The target is 1-(5-phosphoribosyl)-5-[(5-phosphoribosylamino)methylideneamino] imidazole-4-carboxamide isomerase 1 (hisA1) from Ruegeria sp.

Target sequence: MMIYPTMELLDGRCVTLDKGNLDAPMIWHVDPVETAKGFAEAGAEWMHLTDFNALQGDSSNQDLVEELIRTAGLPIQLGGGIRSREQAEFWIEKGVGRVVIGTMAAYDPAAVAELAKYYPDQVVLAVDVWQGQVMTEGWRKSGAWTPEAFVKAFGNAPFAGILVTDIDSDMSDLDAQLGLISGLAEQAHSPVIASGVVRSKDDISRLKYLPNISGALVGRALFNKTITLEEAMETAQPNPEPVAEFL

Starting nanobody, numbered sequentially along the chain: EVQLVESGGGLVQPGGSLTLSCAASGFTVSSHYLAWYRQAPGKKRELVAGITQGGSSVYRDSVRGRFTISRDNAKNSVYLQMNSLRAEDTAVYYCVTWTKEGEKFFDYWGQGTLVTVSS

Folding the sequences together gives this model.
Amino acid sequence: MMIYPTMELLDGRCVTLDKGNLDAPMIWHVDPVETAKGFAEAGAEWMHLTDFNALQGDSSNQDLVEELIRTAGLPIQLGGGIRSREQAEFWIEKGVGRVVIGTMAAYDPAAVAELAKYYPDQVVLAVDVWQGQVMTEGWRKSGAWTPEAFVKAFGNAPFAGILVTDIDSDMSDLDAQLGLISGLAEQAHSPVIASGVVRSKDDISRLKYLPNISGALVGRALFNKTITLEEAMETAQPNPEPVAEFL
Amino acid sequence: EVQLVESGGGLVQPGGSLTLSCAASGFTVSSHYLAWYRQAPGKKRELVAGITQGGSSVYRDSVRGRFTISRDNAKNSVYLQMNSLRAEDTAVYYCVTWTKEGEKFFDYWGQGTLVTVSS
Repeated sequence: MMIYPTMELLDGRCVTLDKGNLDAPMIWHVDPVETAKGFAEAGAEWMHLTDFNALQGDSSNQDLVEELIRTAGLPIQLGGGIRSREQAEFWIEKGVGRVVIGTMAAYDPAAVAELAKYYPDQVVLAVDVWQGQVMTEGWRKSGAWTPEAFVKAFGNAPFAGILVTDIDSDMSDLDAQLGLISGLAEQAHSPVIASGVVRSKDDISRLKYLPNISGALVGRALFNKTITLEEAMETAQPNPEPVAEFL
Repeated sequence: EVQLVESGGGLVQPGGSLTLSCAASGFTVSSHYLAWYRQAPGKKRELVAGITQGGSSVYRDSVRGRFTISRDNAKNSVYLQMNSLRAEDTAVYYCVTWTKEGEKFFDYWGQGTLVTVSS
């Protein structure tokens, strides 16, 4: 199972949102570029980047995101404010490894399915869930979709991944979170990436045994030092198959 | 103790230029994120520009290409060069930094410097 060290940006700062609240972010006292380079140096194969300004239609982080793409030393999966094919193509041309698309997918599934076909291995479907409903517009609007219906609407479109985020991870039962992710993974035709569920290495251990879970985002737990990136990646490694010896 | 002192505000005509300065004490500017925020009457504070510990910059869309944030480590100061000023840039400009001590966040704001763009 792949670990995606996760960076979230607000006003050029690494942040974690408390209950999705943009007005009271937890601000980490670290440099975004040096932090991303540290992910590469630790041996991560991908990072996930969320631009909270872009989710609000504010391009204040654009130059910093472009610098991260050029200098971090590992491929970036970028989410936040990608609402059209033109916006997706802008970031692909800048060298982002994958674009993460949620709101556009909820409003025009056919267009996003087509985009995934045109850009193989470069489009990730975002499924942001609050209390059984798919959220859109930066988690501010409940859409018309249940998570199950939303994933089903794309059929076998060739997404690089399906990113399932539990927006209310601090208030959700862990077992319910894993039940949601596992249920979506069983019906998905693309690999599922779990978000909002890793608080410790025990959560990684539970996730790696679920079928069709290809990866997990780890953000807050890295910045508050509950787990190191090296520990997360080591825990996520497949266990060696025991050699069965019959005499 | 952390202190931030802004200077360089004033009255300027549209299309003019100003340089704002922020003199920092109690910390090293190269080790902290610093930003300029502004507040117009009756509006919320908004980011204008920020500079990261590593020297990367962010800019509000409405000022990108017109404003430049920079720092001078020898003078322990951060600057905002404001060119092609518009009436909508009229605001009180604040220099700001953030730090975390234990589990608490502390923000430090200067007193602000007034920029007025008027004919």

All structures and effects on binding described here are computed predictions, not measurements.

The first step makes the substitution Y33E in CDR1, and predicted binding is sharply reduced. In the starting design, Y33 hydrogen-bonds to the backbone of target D11 and lies against target G12 and R13. The variant docks differently, with E33 hydrogen-bonding to target S205 and N239. Losing the ring and bringing a negative charge near target D11 probably both disfavor the original pose. The starting design remains the parent, the best design so far, on which each new variant is built.

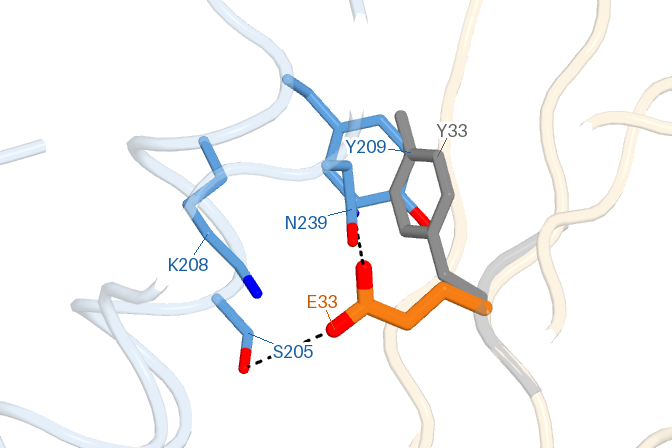
Y33E with target S205, K208, Y209 and N239, the parent overlaid on the variant's pose (old side chain gray, new side chain orange, target residues blue). These views use one predicted model apiece and draw its polar contacts as dashes; the description keeps to bonds found in a majority of the models.

K100L, in CDR3, leaves computed binding essentially unchanged. The lysine only grazes target W28, and the leucine only grazes target H29, while binder Y33 adds packing against target D11. Neither side chain appears to contribute much in this setting, and the parent is kept.

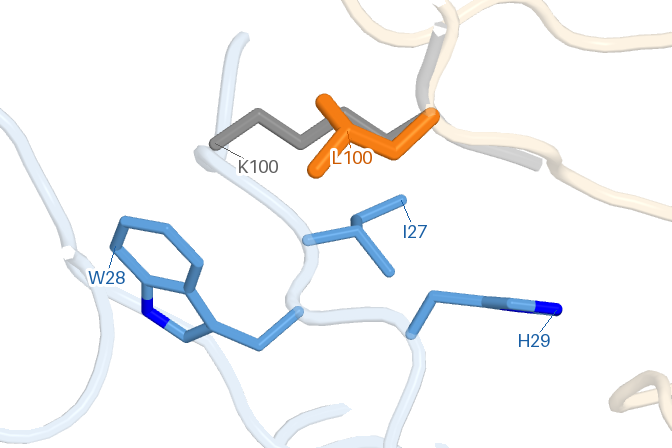
K100L beside target I27, W28 and H29.

With V58I in CDR2, the modelled interface deteriorates severely. V58 fits against target G12 in a loop and target L64 in a helix, whereas the isoleucine variant cannot be placed on the target with confidence. Both side chains are hydrophobic and β-branched, so the likely problem is size: there may be no room for an extra carbon. Valine stays.

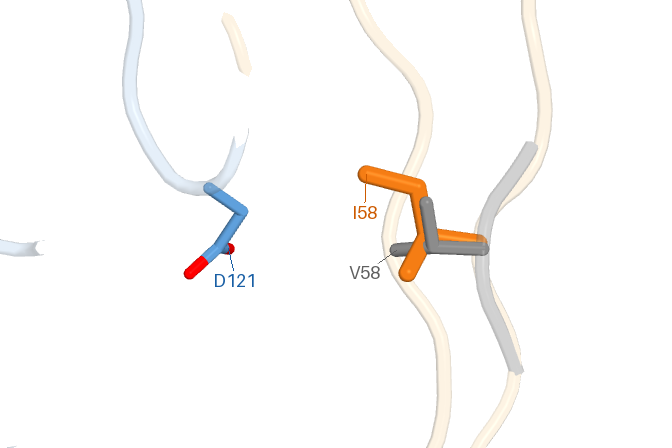
V58I with target D121, the parent overlaid on the variant's pose.

The neighboring CDR2 substitution S57T outperforms the parent in silico by a wide margin. S57 makes only glancing contact with target D63, and T57 is similarly peripheral to target D63 and L64, so the contacts do not explain the gain. One possibility is that threonine, which favors extended backbone conformations, steadies the segment carrying binder S56 and V58. The S57T variant becomes the parent.

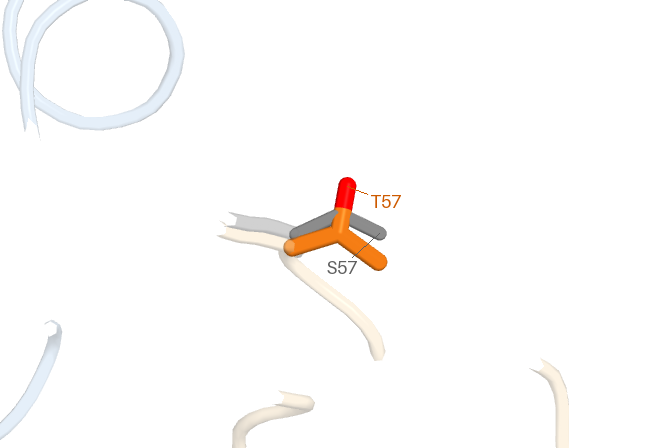
Close-up of S57T, with no target residue near enough to be drawn.

Next, W98S in CDR3 has no appreciable effect on predicted binding. The tryptophan rests on target R13 and I27. Serine gives up this packing but hydrogen-bonds to target R13 and keeps the backbone hydrogen bond to target H29. Elsewhere, binder D107 gains a salt bridge with target R13 and binder D61 settles against target S59, while binder Y33 and F105 lose their packing on target G12 and I27, respectively. The new contacts may offset the lost ones. The substitution is not carried forward.

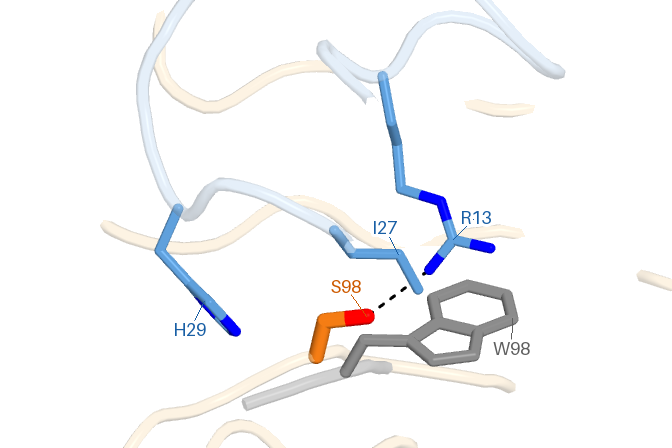
W98S among target R13, I27 and H29.

Computed binding goes down with G54N in CDR2. The backbone hydrogen bond from this position to target D31 survives, and the asparagine adds a side-chain hydrogen bond to that residue and packing against target D31 and E34. Binder S31 and H32 also gain contacts with target H29, as does binder Q53 with target D31, although binder W98 loses its backbone hydrogen bond to target H29. These mostly added contacts do not account for the decline. Glycine may allow a turn geometry that is more costly for asparagine, and it is retained.

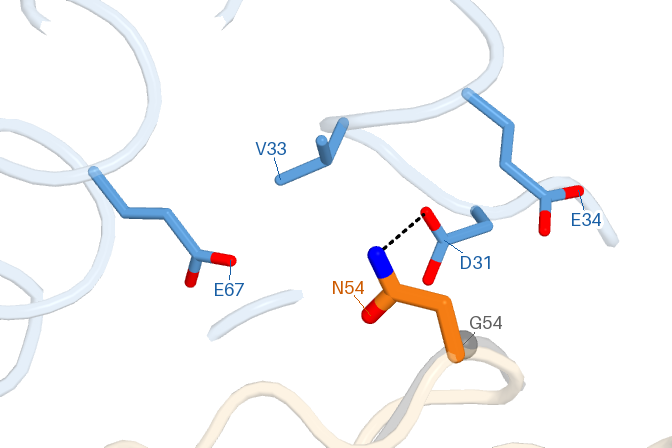
G54N with target D31, V33, E34 and E67.

S56N, also in CDR2, underperforms the parent badly in silico. The serine hydrogen-bonds to E67 on a target helix, but with asparagine no reliable pose emerges. A short hydroxyl side chain seems to suit the distance to this carboxylate, which a bulkier amide may be unable to match. The parent is unchanged.

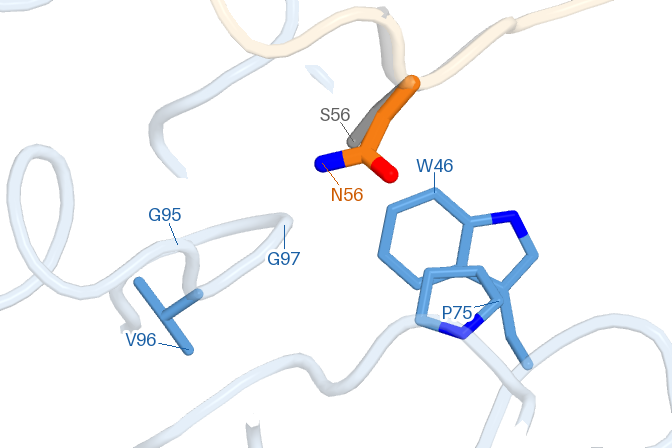
S56N with target W46, P75, G95, V96 and G97, the parent overlaid on the variant's pose.

Returning to CDR3, W98Y slightly improves predicted binding. Like tryptophan, tyrosine lies against target R13 and I27, although the backbone hydrogen bond to target H29 is lost. Binder H32 gains packing on target H29, and binder Q53 gains a hydrogen bond to the backbone of target V30. Since serine is tolerated here, a ring is not essential, but a smaller ring may preserve the packing while letting nearby loops settle. W98Y joins S57T in the parent.

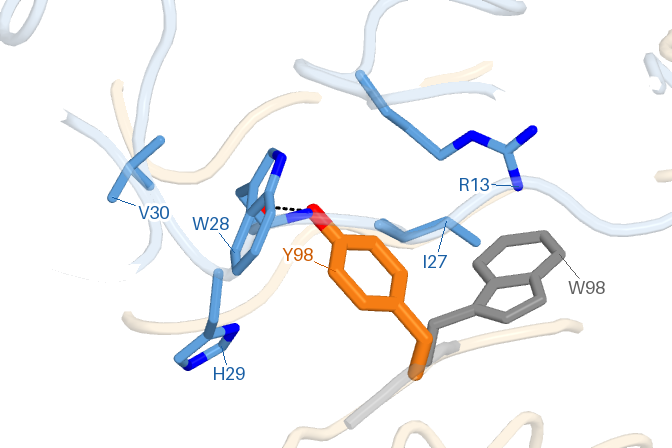
W98Y with target R13, I27, W28, H29 and V30.

D107V, near the end of CDR3, sends computed binding steeply down. Neither aspartate nor valine holds a stable contact with the target, so the effect is probably indirect. Binder Y33 loses its packing on target G12, binder Q53 its hydrogen bond to target V30, and binder K100 its packing on target W28. Contacts gained by binder Y59, D61 and Y98, with target S60, S59 and H29 respectively, evidently do not compensate. A branched hydrophobic residue may distort the base of the loop, and the variant is dropped.

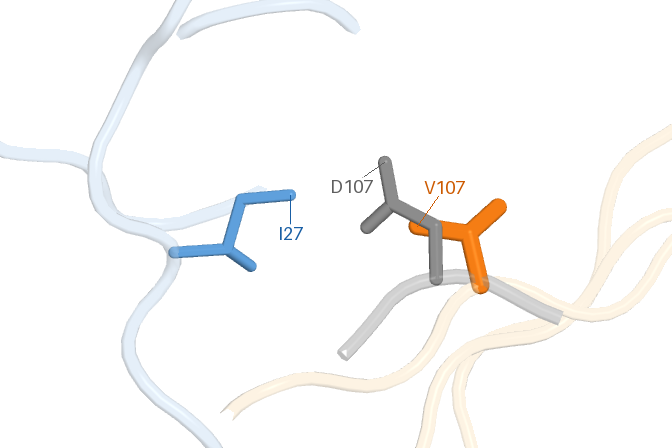
D107V shown with target I27.

At the same position, D107S performs about as well as the parent in silico. Serine, like aspartate, has no lasting contact with the target. The negative charge therefore seems dispensable, which points to valine's shape or hydrophobicity as the cause of the previous result. The parent keeps D107.

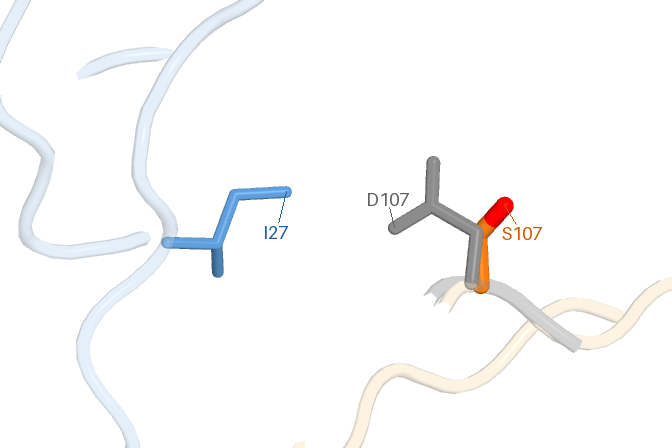
D107S shown with target I27.

The CDR2 substitution Q53M greatly reduces predicted binding. In the parent, Q53 hydrogen-bonds to the backbone of target V30 and sits against target V30 and D31. The methionine variant has no dependable placement on the target. Methionine is similar in length but cannot donate a side-chain hydrogen bond, suggesting that this stretch of target loop needs a polar partner. Glutamine is retained.

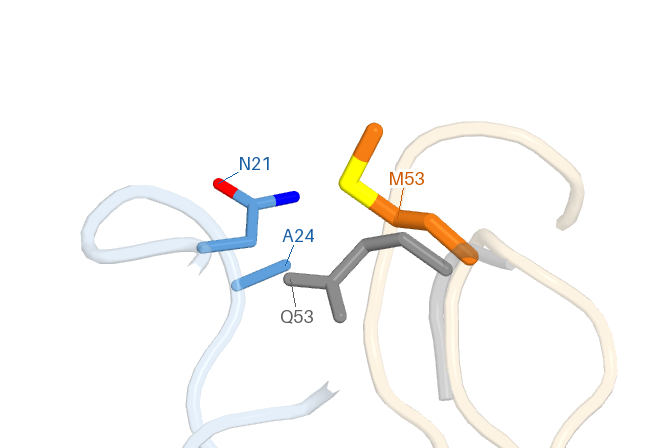
Q53M with target N21 and A24, the parent overlaid on the variant's pose.

With K100N in CDR3, the modelled interface improves slightly. In the current parent, K100 lies against target W28. Asparagine keeps that contact and adds a hydrogen bond to the backbone of target H29. Binder E103 also engages, packing against target W28, forming a salt bridge with target R220 and hydrogen-bonding to target N224. The short amide may pin the loop in a way that neither lysine nor, in an earlier parent, leucine does. K100N is carried forward.

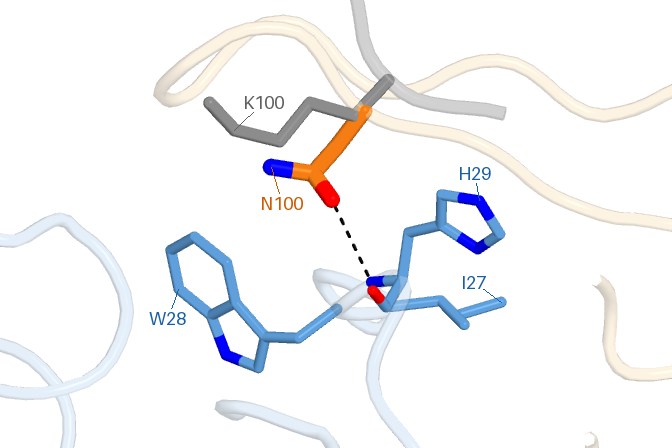
K100N beside target I27, W28 and H29.

Further along CDR3, E103Y lowers computed binding substantially. Tyrosine preserves the glutamate's packing on target W28 and N224 and hydrogen-bonds to the backbone of N224, but the salt bridge with target R220 disappears. Binder N100 also loses its packing on target W28, and binder Y37 and Y59 lose hydrogen bonds to target R13 and S60, respectively. The charge pair appears to anchor CDR3 in a way that aromatic bulk cannot, and E103 stays.

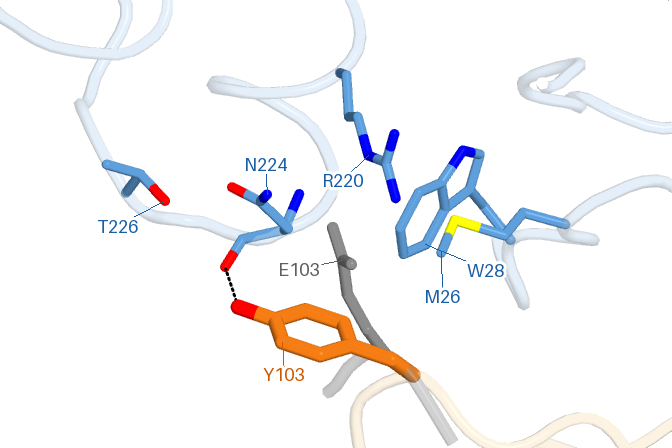
E103Y with target M26, W28, R220, N224 and T226.

In CDR1, Y33K strongly underperforms the parent in silico. The tyrosine still bonds to the backbone of target D11 and covers target G12 and R13, whereas the lysine variant yields no trustworthy pose. Repulsion from target R13 may contribute. However, glutamate also fares poorly here, so the simpler inference is that the site needs tyrosine's flat ring and hydroxyl. The substitution is discarded.

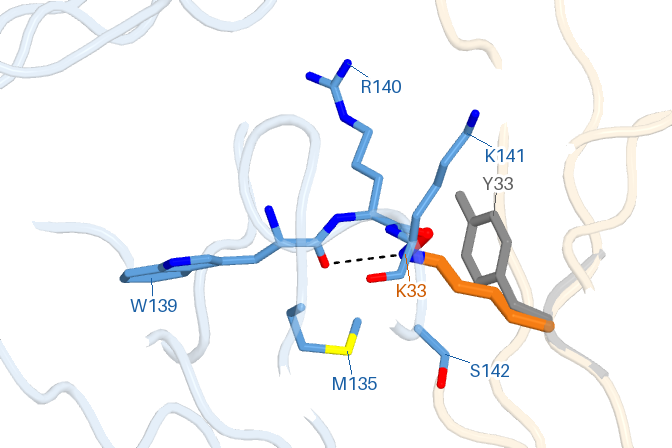
Y33K with target M135, W139, R140, K141 and S142, the parent overlaid on the variant's pose.

The best design overall combines S57T, W98Y and K100N. Its interface is modelled with confidence, and its predicted binding is much improved over the start, with S57T giving the largest gain.

Final sequence: EVQLVESGGGLVQPGGSLTLSCAASGFTVSSHYLAWYRQAPGKKRELVAGITQGGSTVYRDSVRGRFTISRDNAKNSVYLQMNSLRAEDTAVYYCVTYTNEGEKFFDYWGQGTLVTVSS

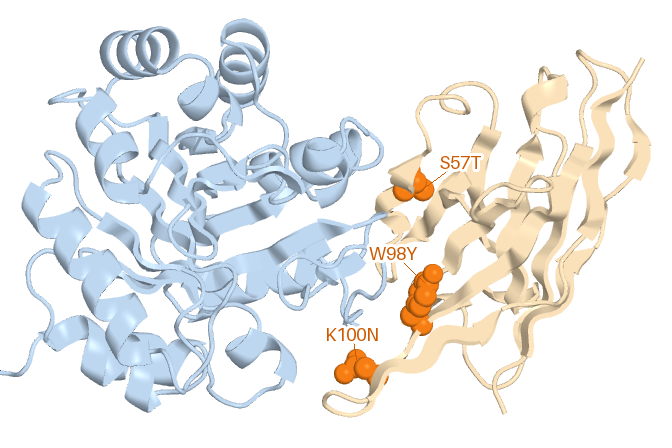
The final complex, with the target pale blue, the binder pale orange and the side chains that differ from the start as orange spheres.

Taken together, the predictions favor a binder that meets target D11, G12 and R13 with tyrosine at position 33, supported by framework residues Y37 and L47. In CDR2, which spans target V30 to P32 and the helix bearing L64 and E67, they favor a closely fitted set: a hydrogen-bonding glutamine at 53, glycine at 54, a small hydroxyl at 56, threonine at 57 and a compact valine at 58. In CDR3, they slightly prefer tyrosine at 98, against target R13 and I27, and asparagine at 100, against the backbone of target H29. They also favor an acidic residue at 103 to pair with target R220, while binder F105, which is not varied, covers target M26 to W28.

The predictions argue against a charged residue at binder position 33, larger side chains at 54, 56 or 58, and loss of the amide at 53 or the charge at 103. Position 107 tolerates aspartate or serine but not valine. Like position 57, it shows that a residue with little or no target contact can strongly affect computed binding.